Side-chain substitutions in a minibinder against a TerD domain-containing protein

The surface this binder covers is made mostly of loops, rich in acidic and aromatic side chains, beside a helix that offers a small hydrophobic patch. It belongs to a TerD domain-containing protein from the Bacteroidota/Chlorobiota group. The 67-residue minibinder meets it mainly through its second and fourth helices.

Target sequence: MAISLKKGNSFNLTKKEPSLKKIMIGLGWEVKAGNALDLDASVFMINEKGKLPADEYFVFYNNLQSPDGAIKHTGDNRTGLGDEDDEMILANLESVNPAVSEILVIVSIHDAESRKHNFGMLSDAYIRIYDVETKREILRYDLDADYPTSTDVEFGRLKRENGEWIFTATGIGGNKGLQGYVDMYA

Starting binder: MEEVLARLDVLPRFFARNGVYDPRTGRIIPAEELMGGALDVEEAVRVFLARMEALYEEYYERRRARR

The predicted pose of the binder on its target:
């Protein structure tokens, strides 16, 4: 049975799932009627100094796979696994470059400022993690309607501590835009 | 190329370094190809941004059509 996390809660994937190697990170939301929001899922793989080891560790629609091969944004390619999710990100935890200590999952709205779009126009937003091999959902974090003015939200992050991967349901709203996150971590 | 990069904001500069995804073919188009035909740095920047934005809007149009 999948664990339902609350904002700020953490789950040690390595300890709780000792044979886990590949995960699928599924993201979902509902756009409220009358709106046409363009949402992007992005991944930032950062080191202990809070910086990308190289530009290509920023994974998004224009860069679908990290240099270490560990992170793959599925883009428009559906695999049957996670079909109900709006966006899916494959992560091979064993392949993550040793320099990477955290993997951040961020969803942002394209041109939100000019179009006056925000996360208040969404409902039922969530992030979930499931084991690719067994297809079992391990954890889920449902974002509450706490983002009435945010144009972007960090849904969660994975942190490597002593060789163990720990997921935290961060739920941190912002008005940075994708540019702002790139500025912070590049 | 360095002169072009110096005139771009961080995110367009990222696209210039890594190329721009073409949603019609699934390929990454190198920034130099998108700058093709430009006579100087000013034109190269302008042409790159215009073509980048066209591919970018095509990506979102295709995303919306699939929903």
């Amino acid at each position: 049975m999948a664990i339902s996390l609350k904002k700020g809660n953490s789950f040690n994937l390595t300890k709780k799932e000792p044979s886990l190697k590949k995960i699928m990170i599924g993201l979902g939301w509902e756009v409220k009627a009358g709106n046409a929001l363009d949402l992007d899922a992005s991944v930032f793989m950062i080191n202990e100094k809070g910086k990308l080891p190289a530009d290509e560790y920023f994974v998004f629609y224009n860069n679908l796979q990290s240099p270490d091969g560990a992170i793959k944004h599925t883009g428009d390619n559906r695999t049957g696994l996670g079909d109900e999710d709006d966006e899916m990100i494959l992560a091979n935890l064993e392949s993550v470059n040793p320099a990477v200590s955290e993997i951040l999952v961020i969803v942002s709205i394209h041109d939100a400022e000019s179009r006056k779009h925000n996360f208040g126009m969404l409902s039922d937003a969530y992030i979930r993690i499931y084991d690719v091999e067994t297809k079992r959902e391990i954890l889920r974090y449902d974002l509450d309607a706490d983002y009435p003015t945010s144009t972007d939200v960090e849904f969660g992050r994975l942190k490597r501590e002593n060789g163990e991967w720990i997921f935290t349901a961060t739920g941190i709203g912002g008005n940075k835009g994708l540019q702002g996150y790139v500025d912070m971590y590049a | 190329m360095e002169e072009v990069l110096a005139r771009l904001d961080v995110l367009p500069r990222f696209f210039a370094r890594n190329g721009v995804y073409d949603p019609r073919t699934g390929r990454i188009i190198p920034a130099e190809e998108l700058m093709g035909g430009a006579l100087d740095v000013e034109e190269a920047v302008r042409v790159f941004l215009a073509r980048m934005e066209a591919l970018y809007e095509e990506y979102y149009e295709r995303r919306r059509a699939r929903r």

All structures and binding changes here are a computational model's predictions, not experimental observations. Each mutant is compared with the parent sequence, meaning the best design up to that point.

What does Y59->H do in the binder's fourth helix? Predicted affinity holds about level, and the parent sequence keeps tyrosine. Both rings rest against target Y61, so a smaller aromatic group seems adequate, even though binder R67 loses its hydrogen bond to the backbone of target L37.

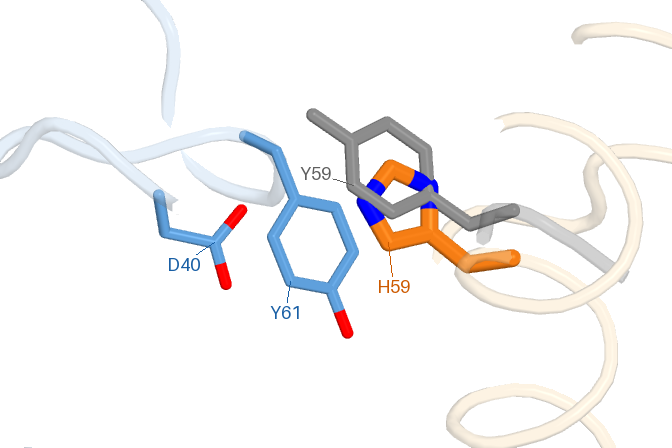
Y59->H near target D40 and Y61, with the old side chain gray, the new one orange and target residues blue. Here and below, any dashes link polar atoms that lie close in one sampled model; only those that persist from model to model count as bonds in the text.

How does V10->P fare at the start of the second helix? Predicted affinity rises, and proline enters the parent sequence. Valine touches target V182 and D183, whereas proline keeps only D183, and the binder's R67 hydrogen bond again disappears. The contacts don't explain the gain, though proline may suit the beginning of a helix better than valine.

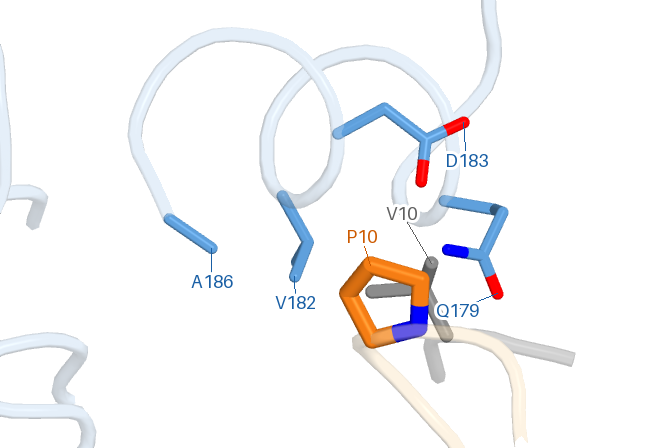
V10->P beside target Q179, V182, D183 and A186.

What about R17->V, further along that helix? The mutant is predicted to bind more weakly. Arginine forms a salt bridge with target D55, while the short, uncharged valine finds no lasting partner. Binder F15 gains a contact with target Y61, apparently too little to replace the charge pair.

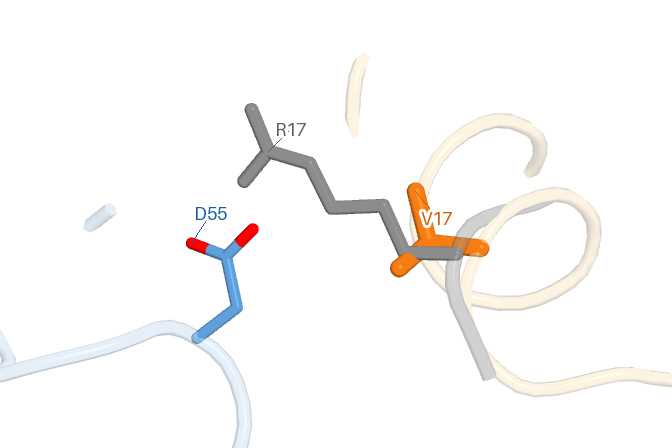
R17->V shown with target D55.

What happens with L11->Q, also in the second helix? Predicted affinity falls sharply. Leucine nestles among target F58, L178, Q179 and V182, and with glutamine the model cannot place the binder reliably. A polar amide is probably a poor match for this largely nonpolar patch.

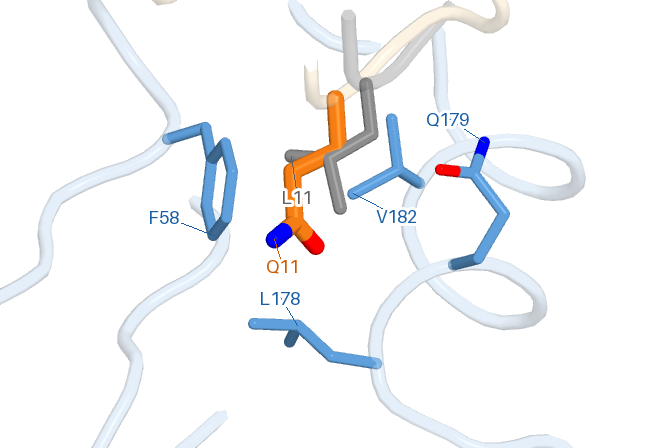
L11->Q among target F58, L178, Q179 and V182.

And L11->E? This mutant is far inferior by the score, so leucine stays. No dependable bound arrangement emerges to compare with leucine's contacts, but burying a carboxylate in the same patch would likely mean stripping away its water for little return.

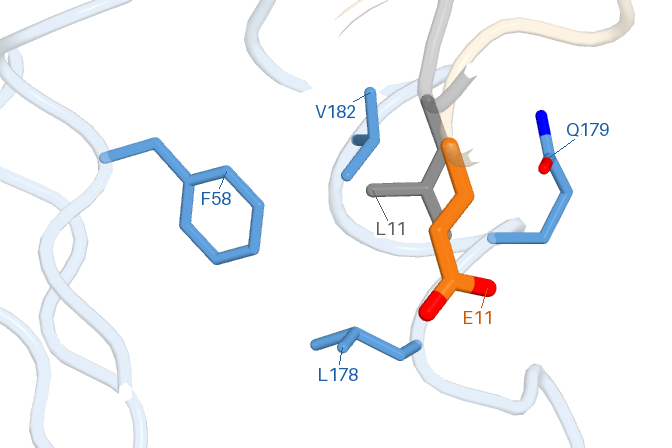
L11->E with target F58, L178, Q179 and V182.

Does P10->A make a difference? Predicted affinity is essentially unchanged, and proline remains. Alanine keeps the contact with target D183 and adds V182, as valine had. Since alanine matches proline, the ring itself seems unnecessary, and the earlier gain may reflect the removal of valine, whose branching near the backbone is awkward in helices.

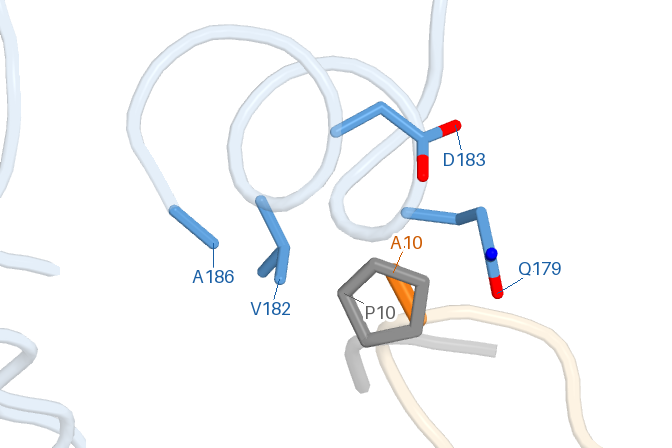
P10->A next to target Q179, V182, D183 and A186.

Back in the fourth helix, what does Y59->S do? It is expected to reduce affinity. The ring that lay against target Y61 is gone, and the binder's placement becomes uncertain. Unlike histidine, serine is probably too small to cover that aromatic neighbor.

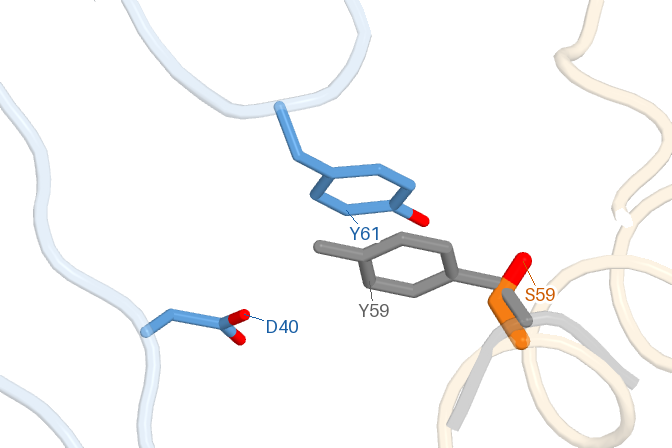
Y59->S near target D40 and Y61.

How does the larger ring of Y59->W compare? Predicted affinity decreases. Tryptophan still meets target Y61 and also reaches target D76, but binder Y21 loses its own contact with Y61. The extra bulk may disturb the surrounding fit, which suggests that this position prefers a medium-sized ring.

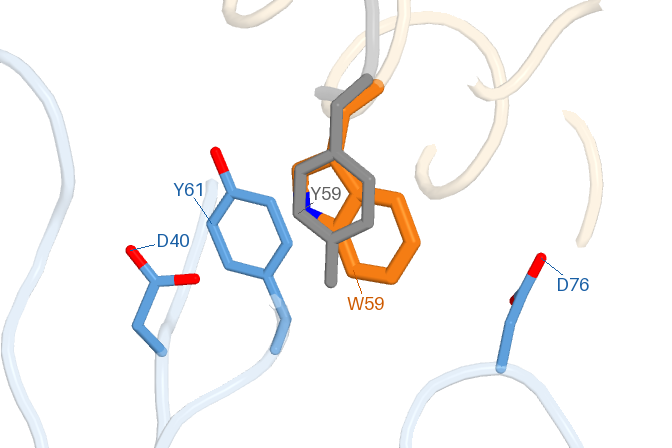
Y59->W with target D40, Y61 and D76.

What about Y60->W, one residue along? The mutant is inferior by the score. Tyrosine lies against target D38, D40 and H110 and hydrogen-bonds to D40. Tryptophan keeps those neighbors and adds target L39, while binder R63 settles against D40, but the hydrogen bond is lost. That bond seems worth more than the added surface.

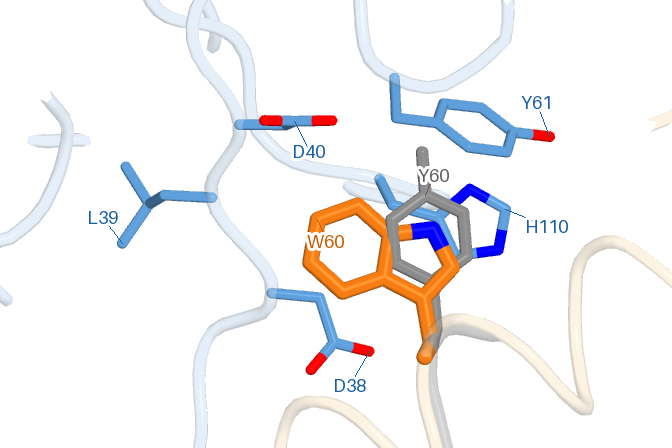
Y60->W among target D38, L39, D40, Y61 and H110.

What follows from F14->R, in the middle of the second helix? Predicted affinity falls. Phenylalanine sits among target D55, F58, F60 and N63, whereas the arginine mutant yields no trustworthy complex. Despite the acid nearby, a flexible, charged side chain is probably a poor replacement for a ring among other rings.

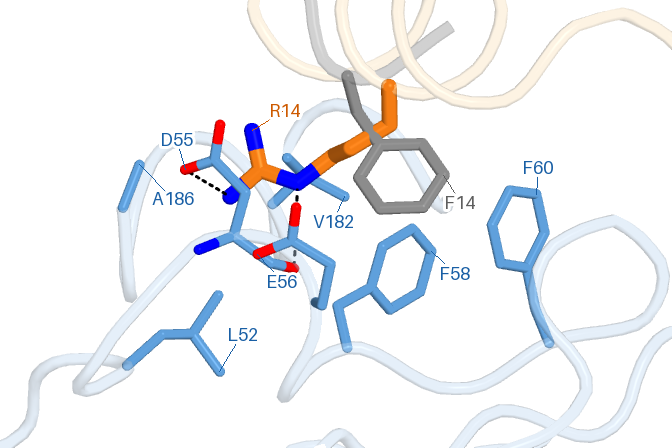
F14->R with nearby target residues, including D55, E56, F58 and F60.

Does D9->H matter, in the loop just before that helix? The mutant is predicted to bind more weakly, so aspartate stays. Either side chain only grazes target Q179, and the contacts leave this result unexplained.

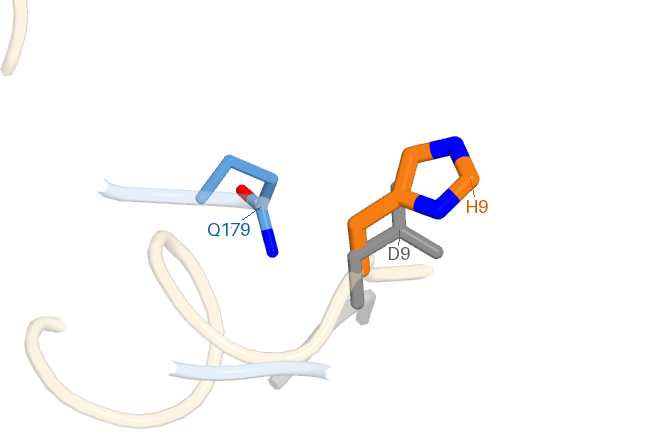
D9->H beside target Q179.

How does F14->W fare? Predicted affinity increases greatly, and tryptophan joins P10 in the parent sequence. It retains phenylalanine's contacts with target D55, F58, F60 and N63 and adds a hydrogen bond to the D55 backbone. Binder N18 now also touches and hydrogen-bonds to D55, and binder D9 rests against target Q179. The indole plausibly suits this site because it combines a broad aromatic face with an NH donor.

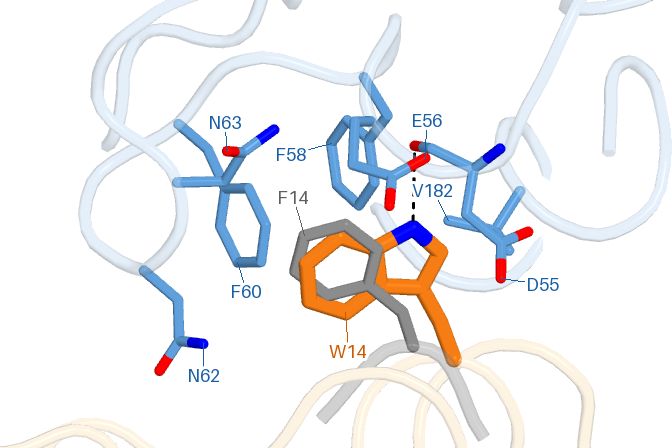
F14->W amid target residues including D55, F58, F60 and N63.

What does L11->K do in this new parent sequence? It is expected to reduce affinity severely. Lysine still touches target L178 and Q179, but loses the contact with target F58 and the backbone hydrogen bond to Q179. With neutral polar, negative and positive replacements all faring badly, the position appears to need a hydrophobic side chain.

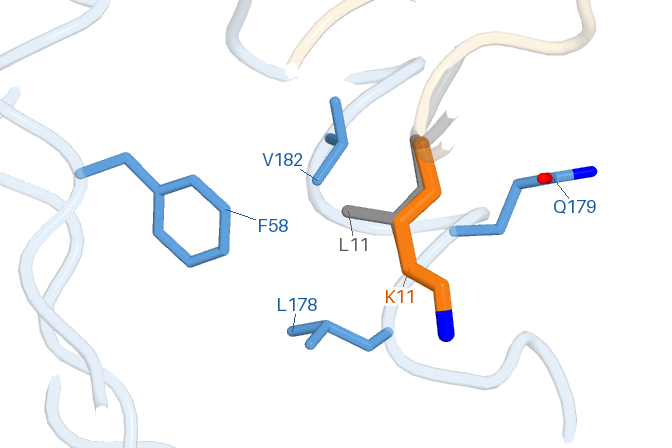
L11->K among target F58, L178, Q179 and V182.

And lysine next door, with P10->K? Predicted affinity decreases. In this parent sequence, proline touches target Q179, V182 and D183. Lysine gains hydrogen bonds to the backbone of target D183 and A186, but both it and binder D9 lose their hold on Q179. Its charge also comes close to target K51, and that repulsion, together with the lost contacts, may outweigh the new bonds.

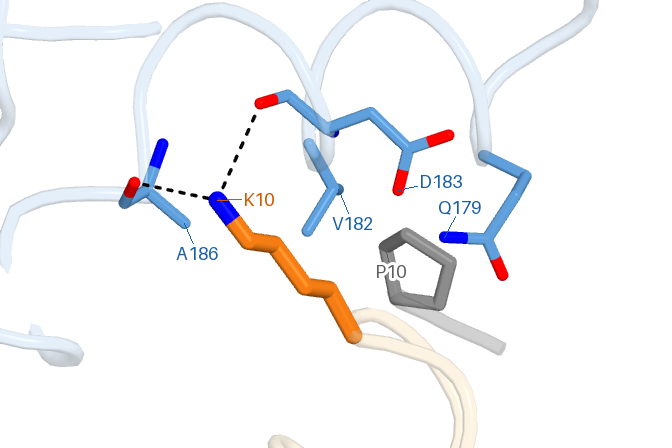
P10->K beside target Q179, V182, D183 and A186.

What is the effect of R64->Y, late in the fourth helix? The mutant is inferior by the score. Arginine forms a salt bridge with target D38, although it sits near the positive target R115. Tyrosine avoids that repulsion and leans on target A36 and D38, but the salt bridge appears to count for more.

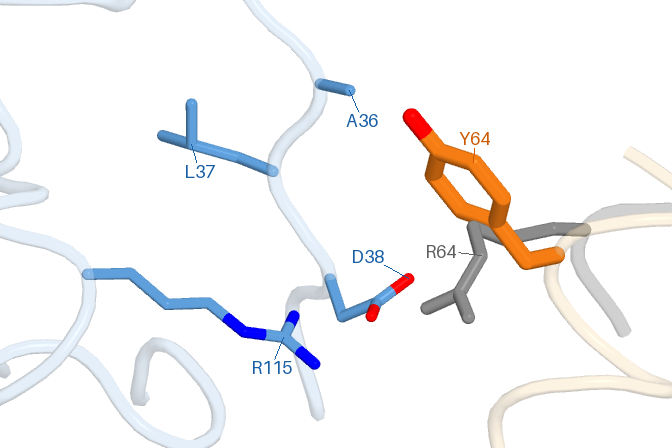
R64->Y with target A36, L37, D38 and R115.

How about R66->M, near the end of the same helix? Predicted affinity stays about the same, and the parent sequence keeps arginine. A salt bridge with target D76 gives way to a glancing touch. This charge pair may be too exposed to water to contribute much.

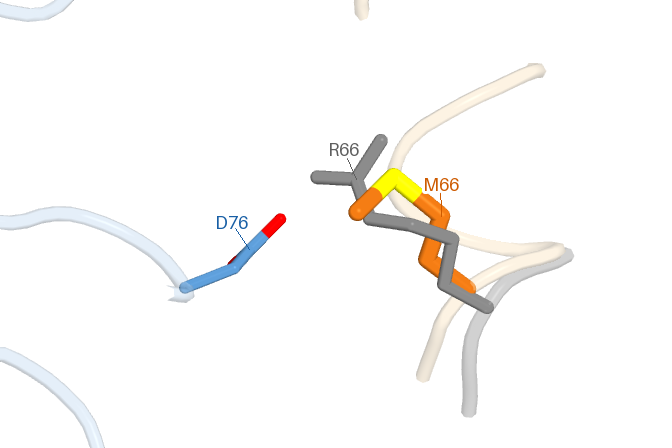
R66->M shown with target D76.

What does Y56->V do, earlier in the fourth helix? The mutant is predicted to bind more tightly, and valine is carried forward. Tyrosine rests on target H110, while valine only brushes H110 and target Y61. No new interaction accounts for the gain; perhaps the large ring crowds this part of the interface.

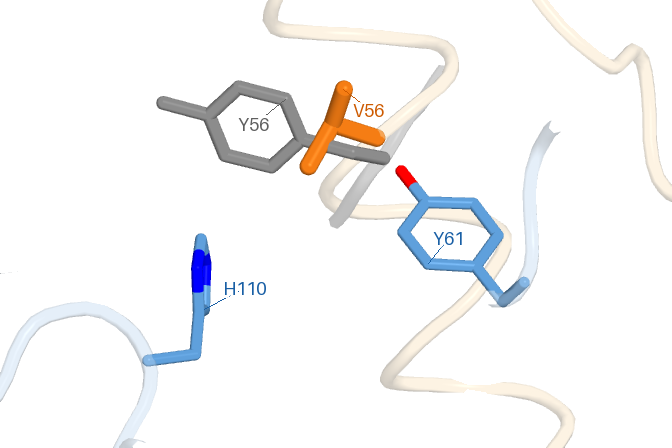
Y56->V near target Y61 and H110.

The highest-ranked variant in the series carries V10->P + F14->W + Y56->V. It is far superior to the starting binder by the score, and its interface is modelled with confidence.

Its sequence: MEEVLARLDPLPRWFARNGVYDPRTGRIIPAEELMGGALDVEEAVRVFLARMEALVEEYYERRRARR

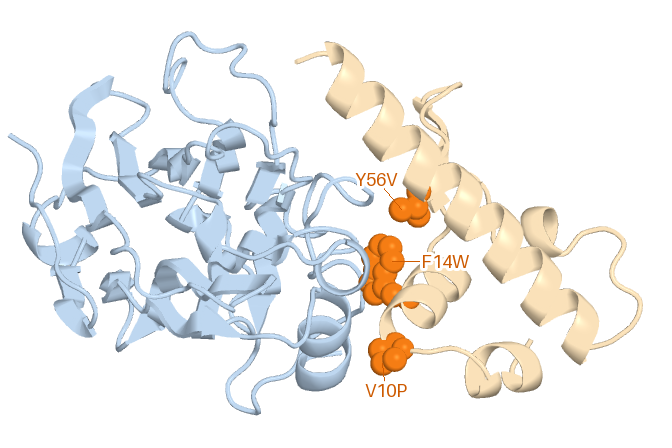
The whole final complex, with the target pale blue, the binder pale orange and the side chains that differ from the start as orange spheres.

So what does this target want from a binder? On the second helix, the predictions favor a hydrophobic center with polar support. Binder position 11 calls for a nonpolar side chain such as leucine against target F58 and L178. Position 14 does best with tryptophan, which meets target F58 and F60 while hydrogen-bonding to the backbone of target D55, and arginine at position 17 pairs with that same acid. At the start of the helix, proline or alanine suits position 10, and aspartate is preferred to histidine at position 9.

On the fourth helix, the predictions favor moderate size and well-placed positive charge. That means tyrosine or histidine at binder position 59 against target Y61, tyrosine at 60 to hydrogen-bond with target D40, and arginine at 64 opposite target D38. Valine is preferred to tyrosine at 56, while 66 tolerates methionine. Binder R63 forms salt bridges with target D40 and E87, though no mutant tests its importance.

Above all, the predictions argue against polar or charged side chains at binder position 11. They also disfavor positive charge at 10 or 14, serine at 59, tryptophan at 59 or 60, and giving up the salt bridges at 17 and 64.